Reading a Nanobody Interface: Binding to a DUF7718 Domain Protein

The target is a DUF7718 domain-containing protein from Anaerolineae, a class of bacteria; the chain used may be one domain of a longer protein. The structures and binding effects described here are all computational inferences, not laboratory observations.

Target sequence: MAQLNAPEDKVCKTLAQETAFEVSLDLGVMMRVRFVRQRNRIISFVVQLECLIDNNWYPIIRYDTAHQFAHYDILRPDGTQDKRPMSVTDFNEALTYAQQDIKANFRYYRTRFEGWLNE

The binder is a nanobody, a single antibody domain that meets its target mainly through three loops, the CDRs. Its residues are numbered sequentially along the chain, not by an antibody scheme.

Starting nanobody sequence: QVQLVESGGGLVQAGDSLRLSCAASGRTSSLYAVAWFRQAPGKEREFVAAITLSGGYLYYADSVRGRFTISKDNAKNTVNLRMNSLKSEDTAIYYCAATTSSDDLAIPLPDGLDYWGQGTQVTVSS

Computed backbone of the complex, before any changes:
Amino acid sequence: MAQLNAPEDKVCKTLAQETAFEVSLDLGVMMRVRFVRQRNRIISFVVQLECLIDNNWYPIIRYDTAHQFAHYDILRPDGTQDKRPMSVTDFNEALTYAQQDIKANFRYYRTRFEGWLNE
Amino acid sequence: QVQLVESGGGLVQAGDSLRLSCAASGRTSSLYAVAWFRQAPGKEREFVAAITLSGGYLYYADSVRGRFTISKDNAKNTVNLRMNSLKSEDTAIYYCAATTSSDDLAIPLPDGLDYWGQGTQVTVSS
Repeated sequence: MAQLNAPEDKVCKTLAQETAFEVSLDLGVMMRVRFVRQRNRIISFVVQLECLIDNNWYPIIRYDTAHQFAHYDILRPDGTQDKRPMSVTDFNEALTYAQQDIKANFRYYRTRFEGWLNE
Repeated sequence: QVQLVESGGGLVQAGDSLRLSCAASGRTSSLYAVAWFRQAPGKEREFVAAITLSGGYLYYADSVRGRFTISKDNAKNTVNLRMNSLKSEDTAIYYCAATTSSDDLAIPLPDGLDYWGQGTQVTVSS
């Protein structure tokens, strides 16, 4: 007999759970959030600012945990992107920071992107 | 403490609309956010929508975006969920929940909410 029931708390807490939602920040401004949580820890996330510009939705900046590190991508209209590390390494804190940064700065990010569109 | 009471559930047909209300009573001045969750039989409780009471930011799960609208009625001290274009997949018990924590990470997580209502059944027949 090799089968033993795992403690109920450990079985429930080891299941990875994905949460995905959007936040309307302003007319034509949206933040999309997706994260995976396990044992009260964030193990991965994506937070992306999207804006409606000239009848087109564009991704503007994306925070994520690809490649095992929290980083953000500055997205350009031509599809290229500049990758930057985040100074915050804890994923729970990084996910909070990403949302706070976008909520505080989406107007600046949008204006910068619009400048690139006219180049 | 805070008590939450949901109302407005019922049996409707696919394509119909329904409006749920969450009435809060007690020491409600400490609440930071109010959220709606739902649970279908045999499934986990799932985030639906939320509103922060001070900043007014609106949160929507991807599954309901464009169909559901959350709003606050300050005169009635209620948070309402208007559900349009209902589908059979929307059949569930809908729960109102609230938190005093200003941690926005907690809003879409069931274990991040401090107060829960008893739930109201929504059944969408095809």

The site combines a strand surface with a neighboring helix. The target's strands offer Phe21, Val23, Leu25 and Phe35, which are hydrophobic, along with Glu22 and Arg37, which are charged. Its helix contributes Leu95 and Lys103. In the starting model, Tyr57 and Tyr59 of the binder's CDR2 lie against this surface, while the backbones of Leu58, Tyr60 and Asp62 hydrogen-bond with target Ser24, Glu22 and Ala20. From CDR3, Pro108 and Leu109 meet hydrophobic target residues, and Asp104 and Asp111 form salt bridges with Lys103 and Arg37. Each design below changes the working design, the best found up to that point.

1. The first design carried two replacements: leucine in place of Tyr57 in CDR2, and phenylalanine in place of Pro108 in CDR3. Together they are predicted to impair binding greatly, so the starting nanobody remained the working design. Tyr57 had packed against the target's Leu25 and Lys103, and Pro108 against Thr19, Phe21 and Phe35. The new complex could not be modelled with confidence, so its contacts cannot be read. Phenylalanine is much bulkier than proline and may not have fitted, but the pair does not show which replacement did the harm.

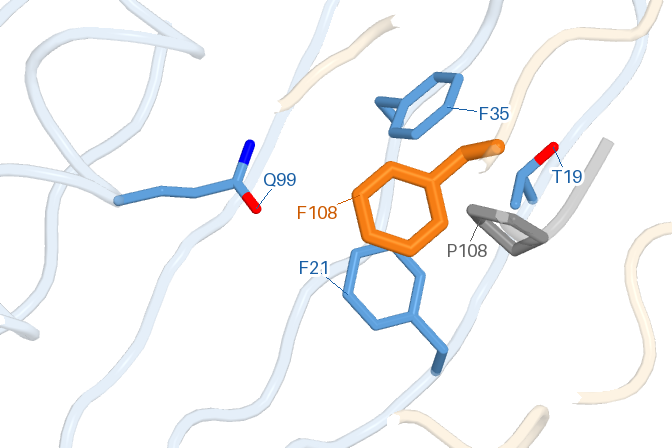
Close-up of phenylalanine in place of Pro108, with the old side chain gray, the new one orange, and the target's Thr19, Phe21, Phe35 and Gln99 blue. Throughout, dashed lines are the polar contacts of just the one model drawn; the text follows the consensus of the predictions, so the two can differ.

2. The next design had phenylalanine in place of Tyr57, which removes only the hydroxyl group from the ring. Predicted affinity increases, and this became the working design. Before and after, the ring packed against the target's Leu25 and Lys103. The tyrosine hydroxyl had no listed contact of its own, so losing it may have spared the cost of burying a polar group. The contacts alone do not explain the gain.

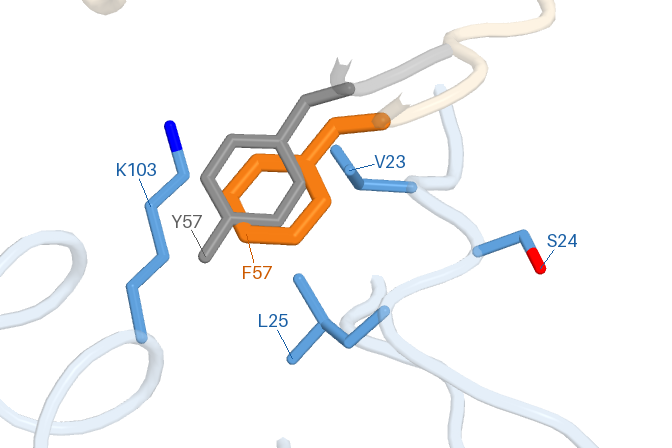
Close-up of phenylalanine in place of Tyr57, with the target's Val23, Ser24, Leu25 and Lys103.

3. Two neighbors in CDR3 changed next: arginine in place of Pro108 and isoleucine in place of Leu109. The modelled interaction gets much weaker, and the working design stayed as it was. There, Pro108 had rested on the target's Phe21, and Leu109 on Phe35 and Arg37. No reliable arrangement emerged for the variant. Arginine probably suits this spot poorly, since it brings a charge to a largely hydrophobic patch, though the isoleucine may have contributed.

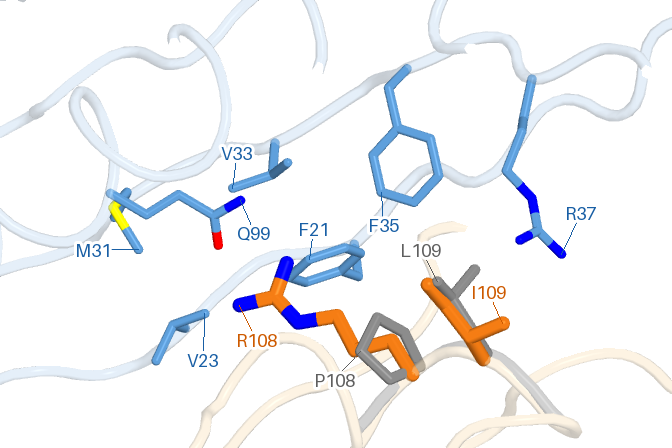
Close-up of arginine in place of Pro108 and isoleucine in place of Leu109, laid onto the earlier design's pose, with the target's Phe21, Val23, Met31, Val33, Phe35, Arg37 and Gln99.

4. This design paired isoleucine in place of Phe57 with serine in place of Tyr59, both in CDR2. It is expected to be a far weaker binder and was not carried forward. Phe57 had covered the target's Leu25 and Lys103; Tyr59 had packed on Phe21 and Val23 and hydrogen-bonded to Lys103. With both rings gone, the model lost its confident placement. Serine is probably too small to replace the tyrosine's packing, but the two effects cannot be separated.

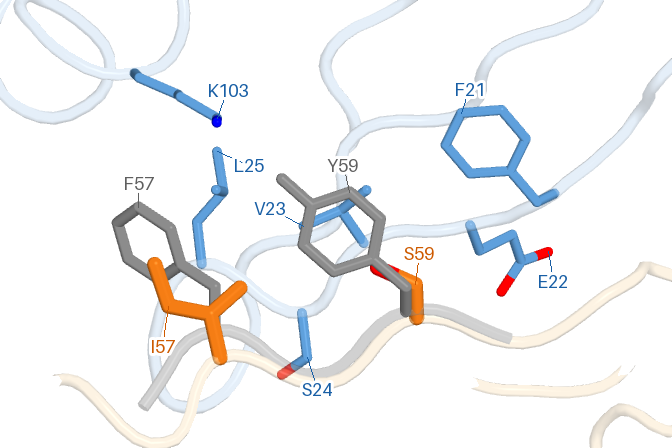
Close-up of isoleucine in place of Phe57 and serine in place of Tyr59, with the target's Phe21, Glu22, Val23, Ser24, Leu25 and Lys103.

5. Here leucine in place of Phe57 was tested by itself. It is predicted to impair binding, plainly but not drastically, and the phenylalanine was kept. Leucine still packed against the target's Leu25 and Lys103, so the list of partners does not account for the loss. A likely reason is that leucine is hydrophobic but lacks the broad, flat face of an aromatic ring.

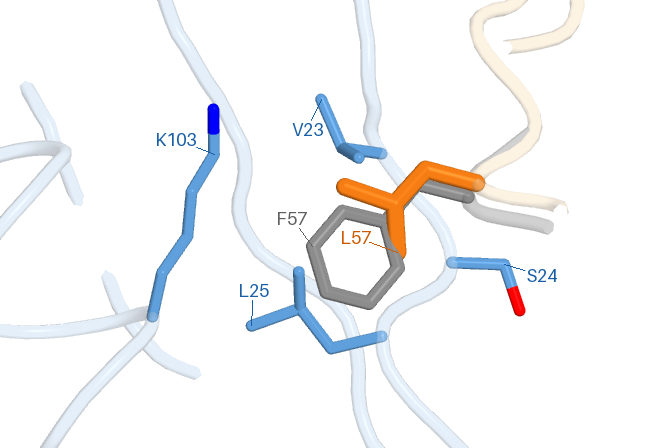
Close-up of leucine in place of Phe57, with the target's Val23, Ser24, Leu25 and Lys103.

6. Attention moved to CDR3, with histidine in place of Leu105. Predicted affinity decreases, and the working design was unchanged. Leu105 had made only light contact with the target's Thr96 and Gln99. Histidine appeared to do more, packing on Phe35 and Leu95 and hydrogen-bonding to Thr96. The contacts therefore do not explain the loss. One possibility is that burying a polar ring costs more than the new contacts return.

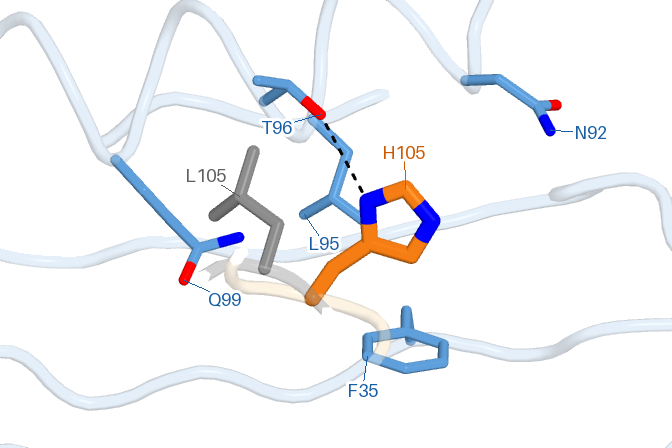
Close-up of histidine in place of Leu105, with the target's Phe35, Asn92, Leu95, Thr96 and Gln99.

7. Methionine in place of Phe57 was combined with arginine in place of Leu109. The pair is predicted to impair binding severely, and neither replacement was kept. Phe57 had packed on the target's Leu25 and Lys103, and Leu109 on Phe35 and Arg37. The variant's pose was too uncertain to interpret. An arginine at 109 would probably face repulsion from the target's Arg37, although the methionine could also have done harm.

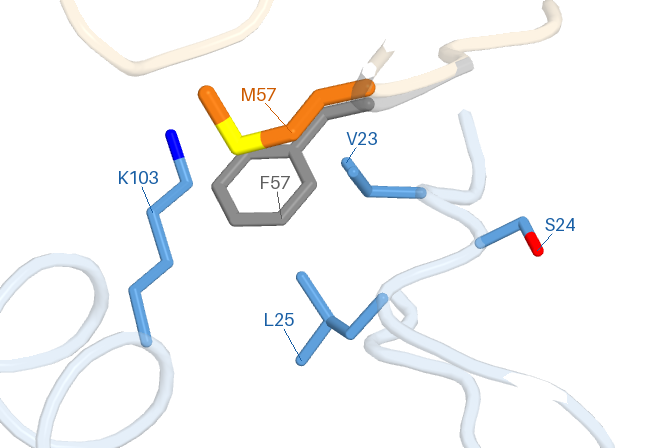
Close-up of methionine in place of Phe57, laid onto the earlier design's pose, with the target's Val23, Ser24, Leu25 and Lys103.

8. Methionine in place of Leu58, in CDR2, was tried alone. Predicted affinity is essentially unchanged, so the working design kept its leucine. The backbone at this position hydrogen-bonds with the backbone of the target's Ser24, and that link survived. The methionine side chain also packed on Ser24, with no clear benefit. The tolerance makes sense if the backbone link is the main contribution here.

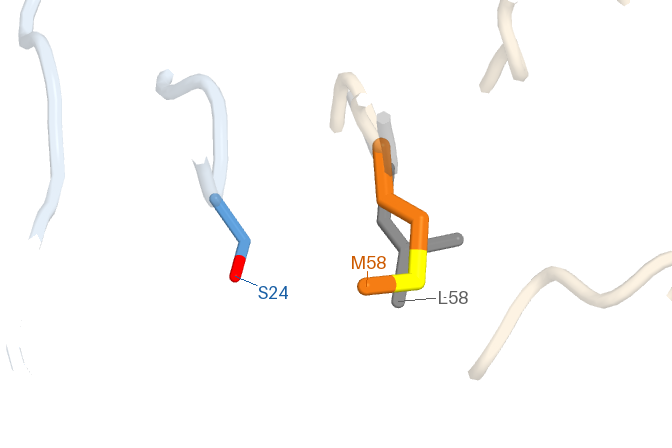
Close-up of methionine in place of Leu58, with the target's Ser24.

9. Two CDR3 positions changed together: arginine in place of Leu105 and histidine in place of Pro108. The result is expected to be a much weaker binder, and the working design stood. Leu105 had lightly touched the target's Thr96 and Gln99, while Pro108 had packed on Phe21. The altered loop had no trustworthy position in the model. Adding charge and polarity beside hydrophobic target residues is a plausible cause, but the blame cannot be divided.

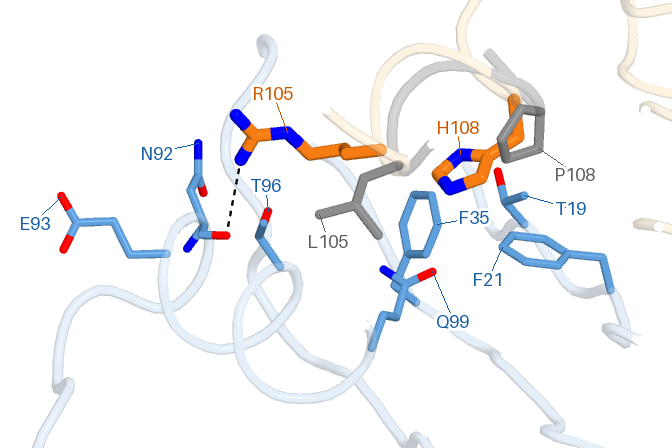
Close-up of arginine in place of Leu105 and histidine in place of Pro108, with the target's Thr19, Phe21, Phe35, Asn92, Glu93, Thr96 and Gln99.

10. This design joined threonine in place of Phe57 to tryptophan in place of Pro108. The modelled interaction gets far weaker, and both replacements were dropped. Phe57 had packed on the target's Leu25 and Lys103, and Pro108 on Phe21. Neither new side chain could be placed confidently. Threonine is small and has no ring, so it probably covers less of the surface; tryptophan's bulk may have added to the problem.

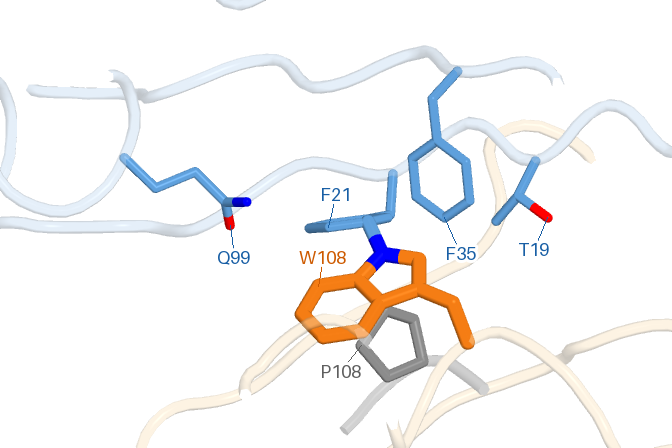
Close-up of tryptophan in place of Pro108, with the target's Thr19, Phe21, Phe35 and Gln99.

11. Glutamine in place of Leu113, late in CDR3, was tested alone. It is predicted to improve binding and was carried into the working design. Neither the leucine nor the glutamine held a steady contact with the target, so the contacts offer no explanation. Any benefit may be indirect, perhaps through the binder's own loop.

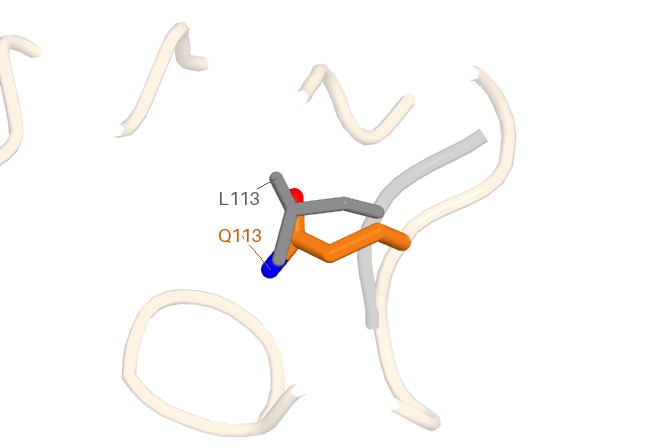
Close-up of glutamine in place of Leu113, with no target residue close enough to be drawn.

12. Asparagine in place of Leu58 was paired with leucine in place of Asp103. Together they are predicted to impair binding greatly, so the working design remained. The backbone of Leu58 had hydrogen-bonded with the target's Ser24, and Asp103 had hydrogen-bonded to Thr96. The variant gave no dependable pose. A leucine side chain cannot form hydrogen bonds, so the link to Thr96 was probably lost, but asparagine's share is unknown.

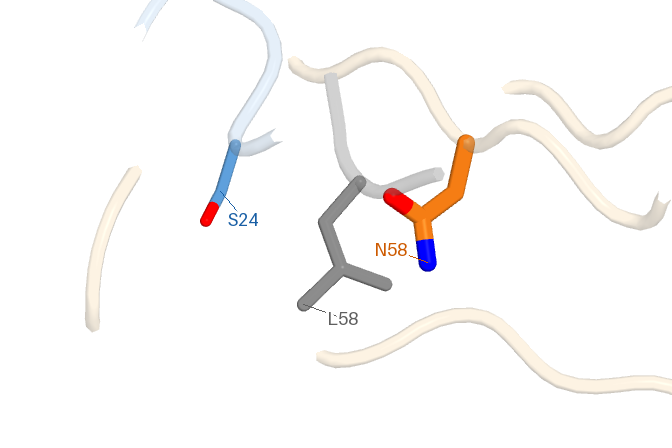
Close-up of asparagine in place of Leu58, with the target's Ser24.

13. Aspartate in place of Gly55, in CDR2, came with asparagine in place of Ser102, in CDR3. This pair is expected to be a stronger binder, and both replacements entered the working design. Gly55 had no steady target contact, whereas Asp55 lightly touched Lys103. Position 102 kept its slight contact with the target's Gln100. The attraction between Asp55's negative charge and Lys103's positive one may have helped, but the gain belongs to the pair.

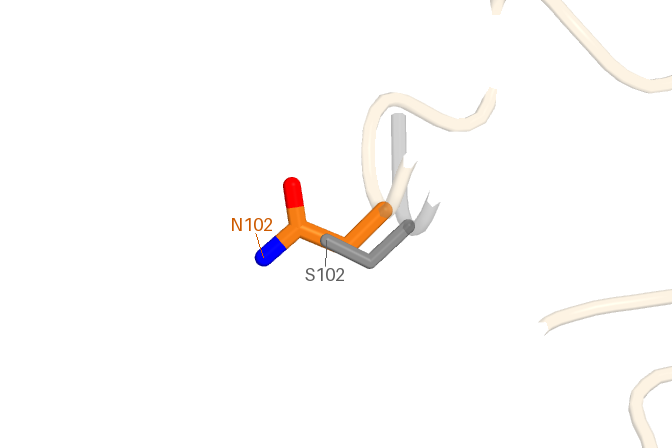
Close-up of asparagine in place of Ser102, with no target residue close enough to be drawn.

14. Phenylalanine in place of Tyr59 removed a single hydroxyl from CDR2. Predicted affinity decreases, and the tyrosine was retained. The ring still packed on the target's Phe21 and Val23, but the hydrogen bond to Lys103 disappeared. That loss is the likeliest reason. It evidently outweighed one apparent relief elsewhere, where the binder's Asp62 no longer sat close to the like-charged Glu22 of the target.

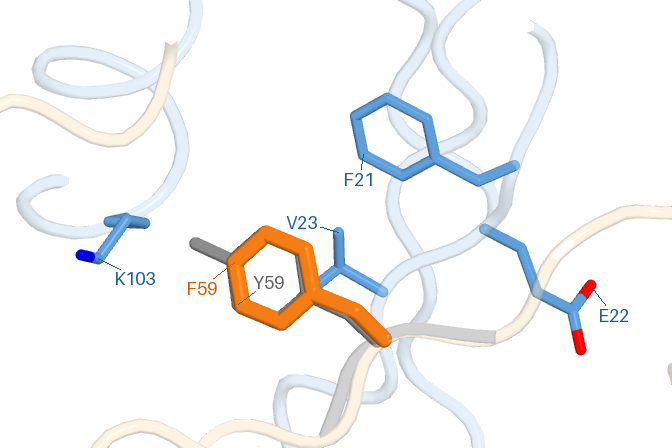
Close-up of phenylalanine in place of Tyr59, with the target's Phe21, Glu22, Val23 and Lys103.

15. Tyrosine in place of Thr52 put a large ring in CDR2. It is predicted to impair binding severely, and the threonine stayed. Both side chains made only slight contact with the target's Lys103, but the interface changed elsewhere. Asp62 lost its backbone hydrogen bond with Ala20, and the binder's Arg65 came close to the target's like-charged Arg32. Tyrosine's extra size may have disturbed how the nanobody sits.

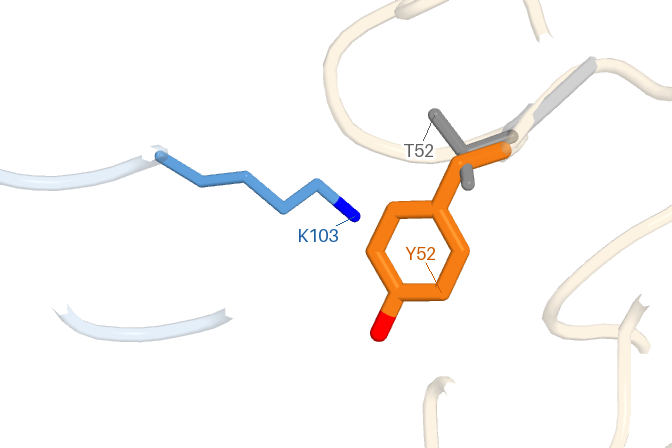
Close-up of tyrosine in place of Thr52, with the target's Lys103.

16. Tyrosine in place of Phe57 restored the original residue within the improved design. Predicted affinity is about the same, so the working design kept phenylalanine. Tyrosine again packed on the target's Leu25 and Lys103, and Leu105 gained packing on Asn92 without clear benefit. Both aromatic rings seem to suit this spot, and the earlier advantage of phenylalanine may depend on the rest of the sequence.

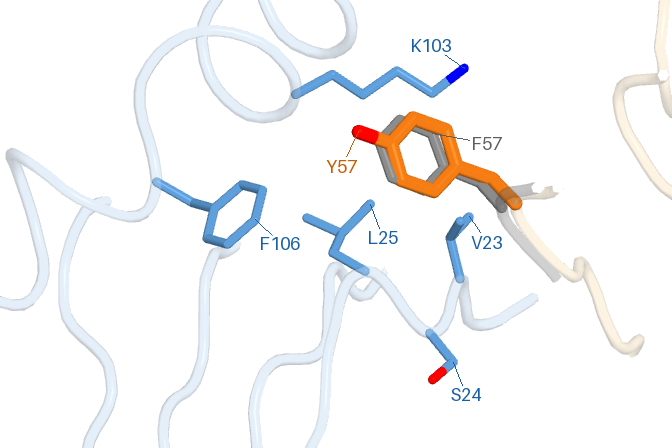
Close-up of tyrosine in place of Phe57, with the target's Val23, Ser24, Leu25, Lys103 and Phe106.

The overall best was therefore design 13, which carries Phe57, Gln113, Asp55 and Asn102. It is predicted to bind much more strongly than the starting nanobody, and its modelled interface is confident.

Final nanobody sequence: QVQLVESGGGLVQAGDSLRLSCAASGRTSSLYAVAWFRQAPGKEREFVAAITLSDGFLYYADSVRGRFTISKDNAKNTVNLRMNSLKSEDTAIYYCAATTSNDDLAIPLPDGQDYWGQGTQVTVSS

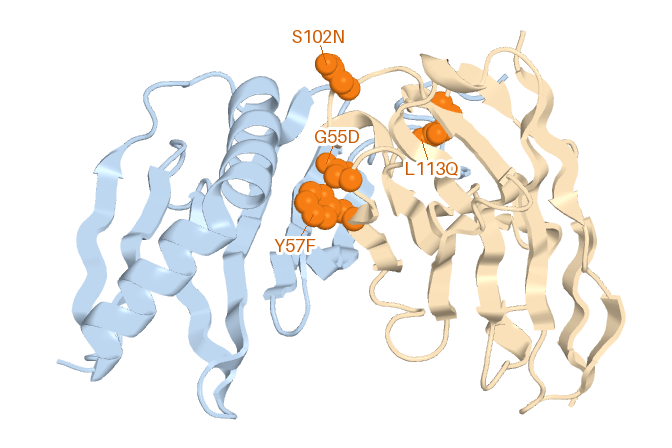
The whole final complex, with the target pale blue, the binder pale orange, and the side chains that differ from the start shown as orange spheres.

What the target wants from a binder

The predictions favor an aromatic side chain at position 57, over the target's Leu25 and Lys103. Phenylalanine and tyrosine both serve, while leucine alone was worse; isoleucine, methionine and threonine failed only in combinations. Position 59 favors tyrosine, whose ring packs on Phe21 and Val23 while it also hydrogen-bonds to Lys103. At 58, the backbone link to Ser24 matters more clearly than the side chain, since methionine was tolerated. Thr52 is best not enlarged to tyrosine.

In CDR3, Pro108 and Leu109 are best kept against the target's Phe21, Phe35 and Arg37. Every replacement tried there accompanied a large predicted loss, though always as part of a pair. Leucine is favored over histidine at 105, and arginine there remains doubtful. Negative charge fits beside the target's basic residues: Asp104 pairs with Lys103, and Asp111 with Arg37. Asp103, which hydrogen-bonds to Thr96, also looks worth keeping, although its only test was in a pair.

Finally, useful changes need not make strong contacts. Gln113 helped without touching the target, and Asp55 with Asn102 helped while barely reaching it. The predictions favor keeping the hydrophobic and aromatic core, matching charges around it, and avoiding added bulk or positive charge where the fit is already close.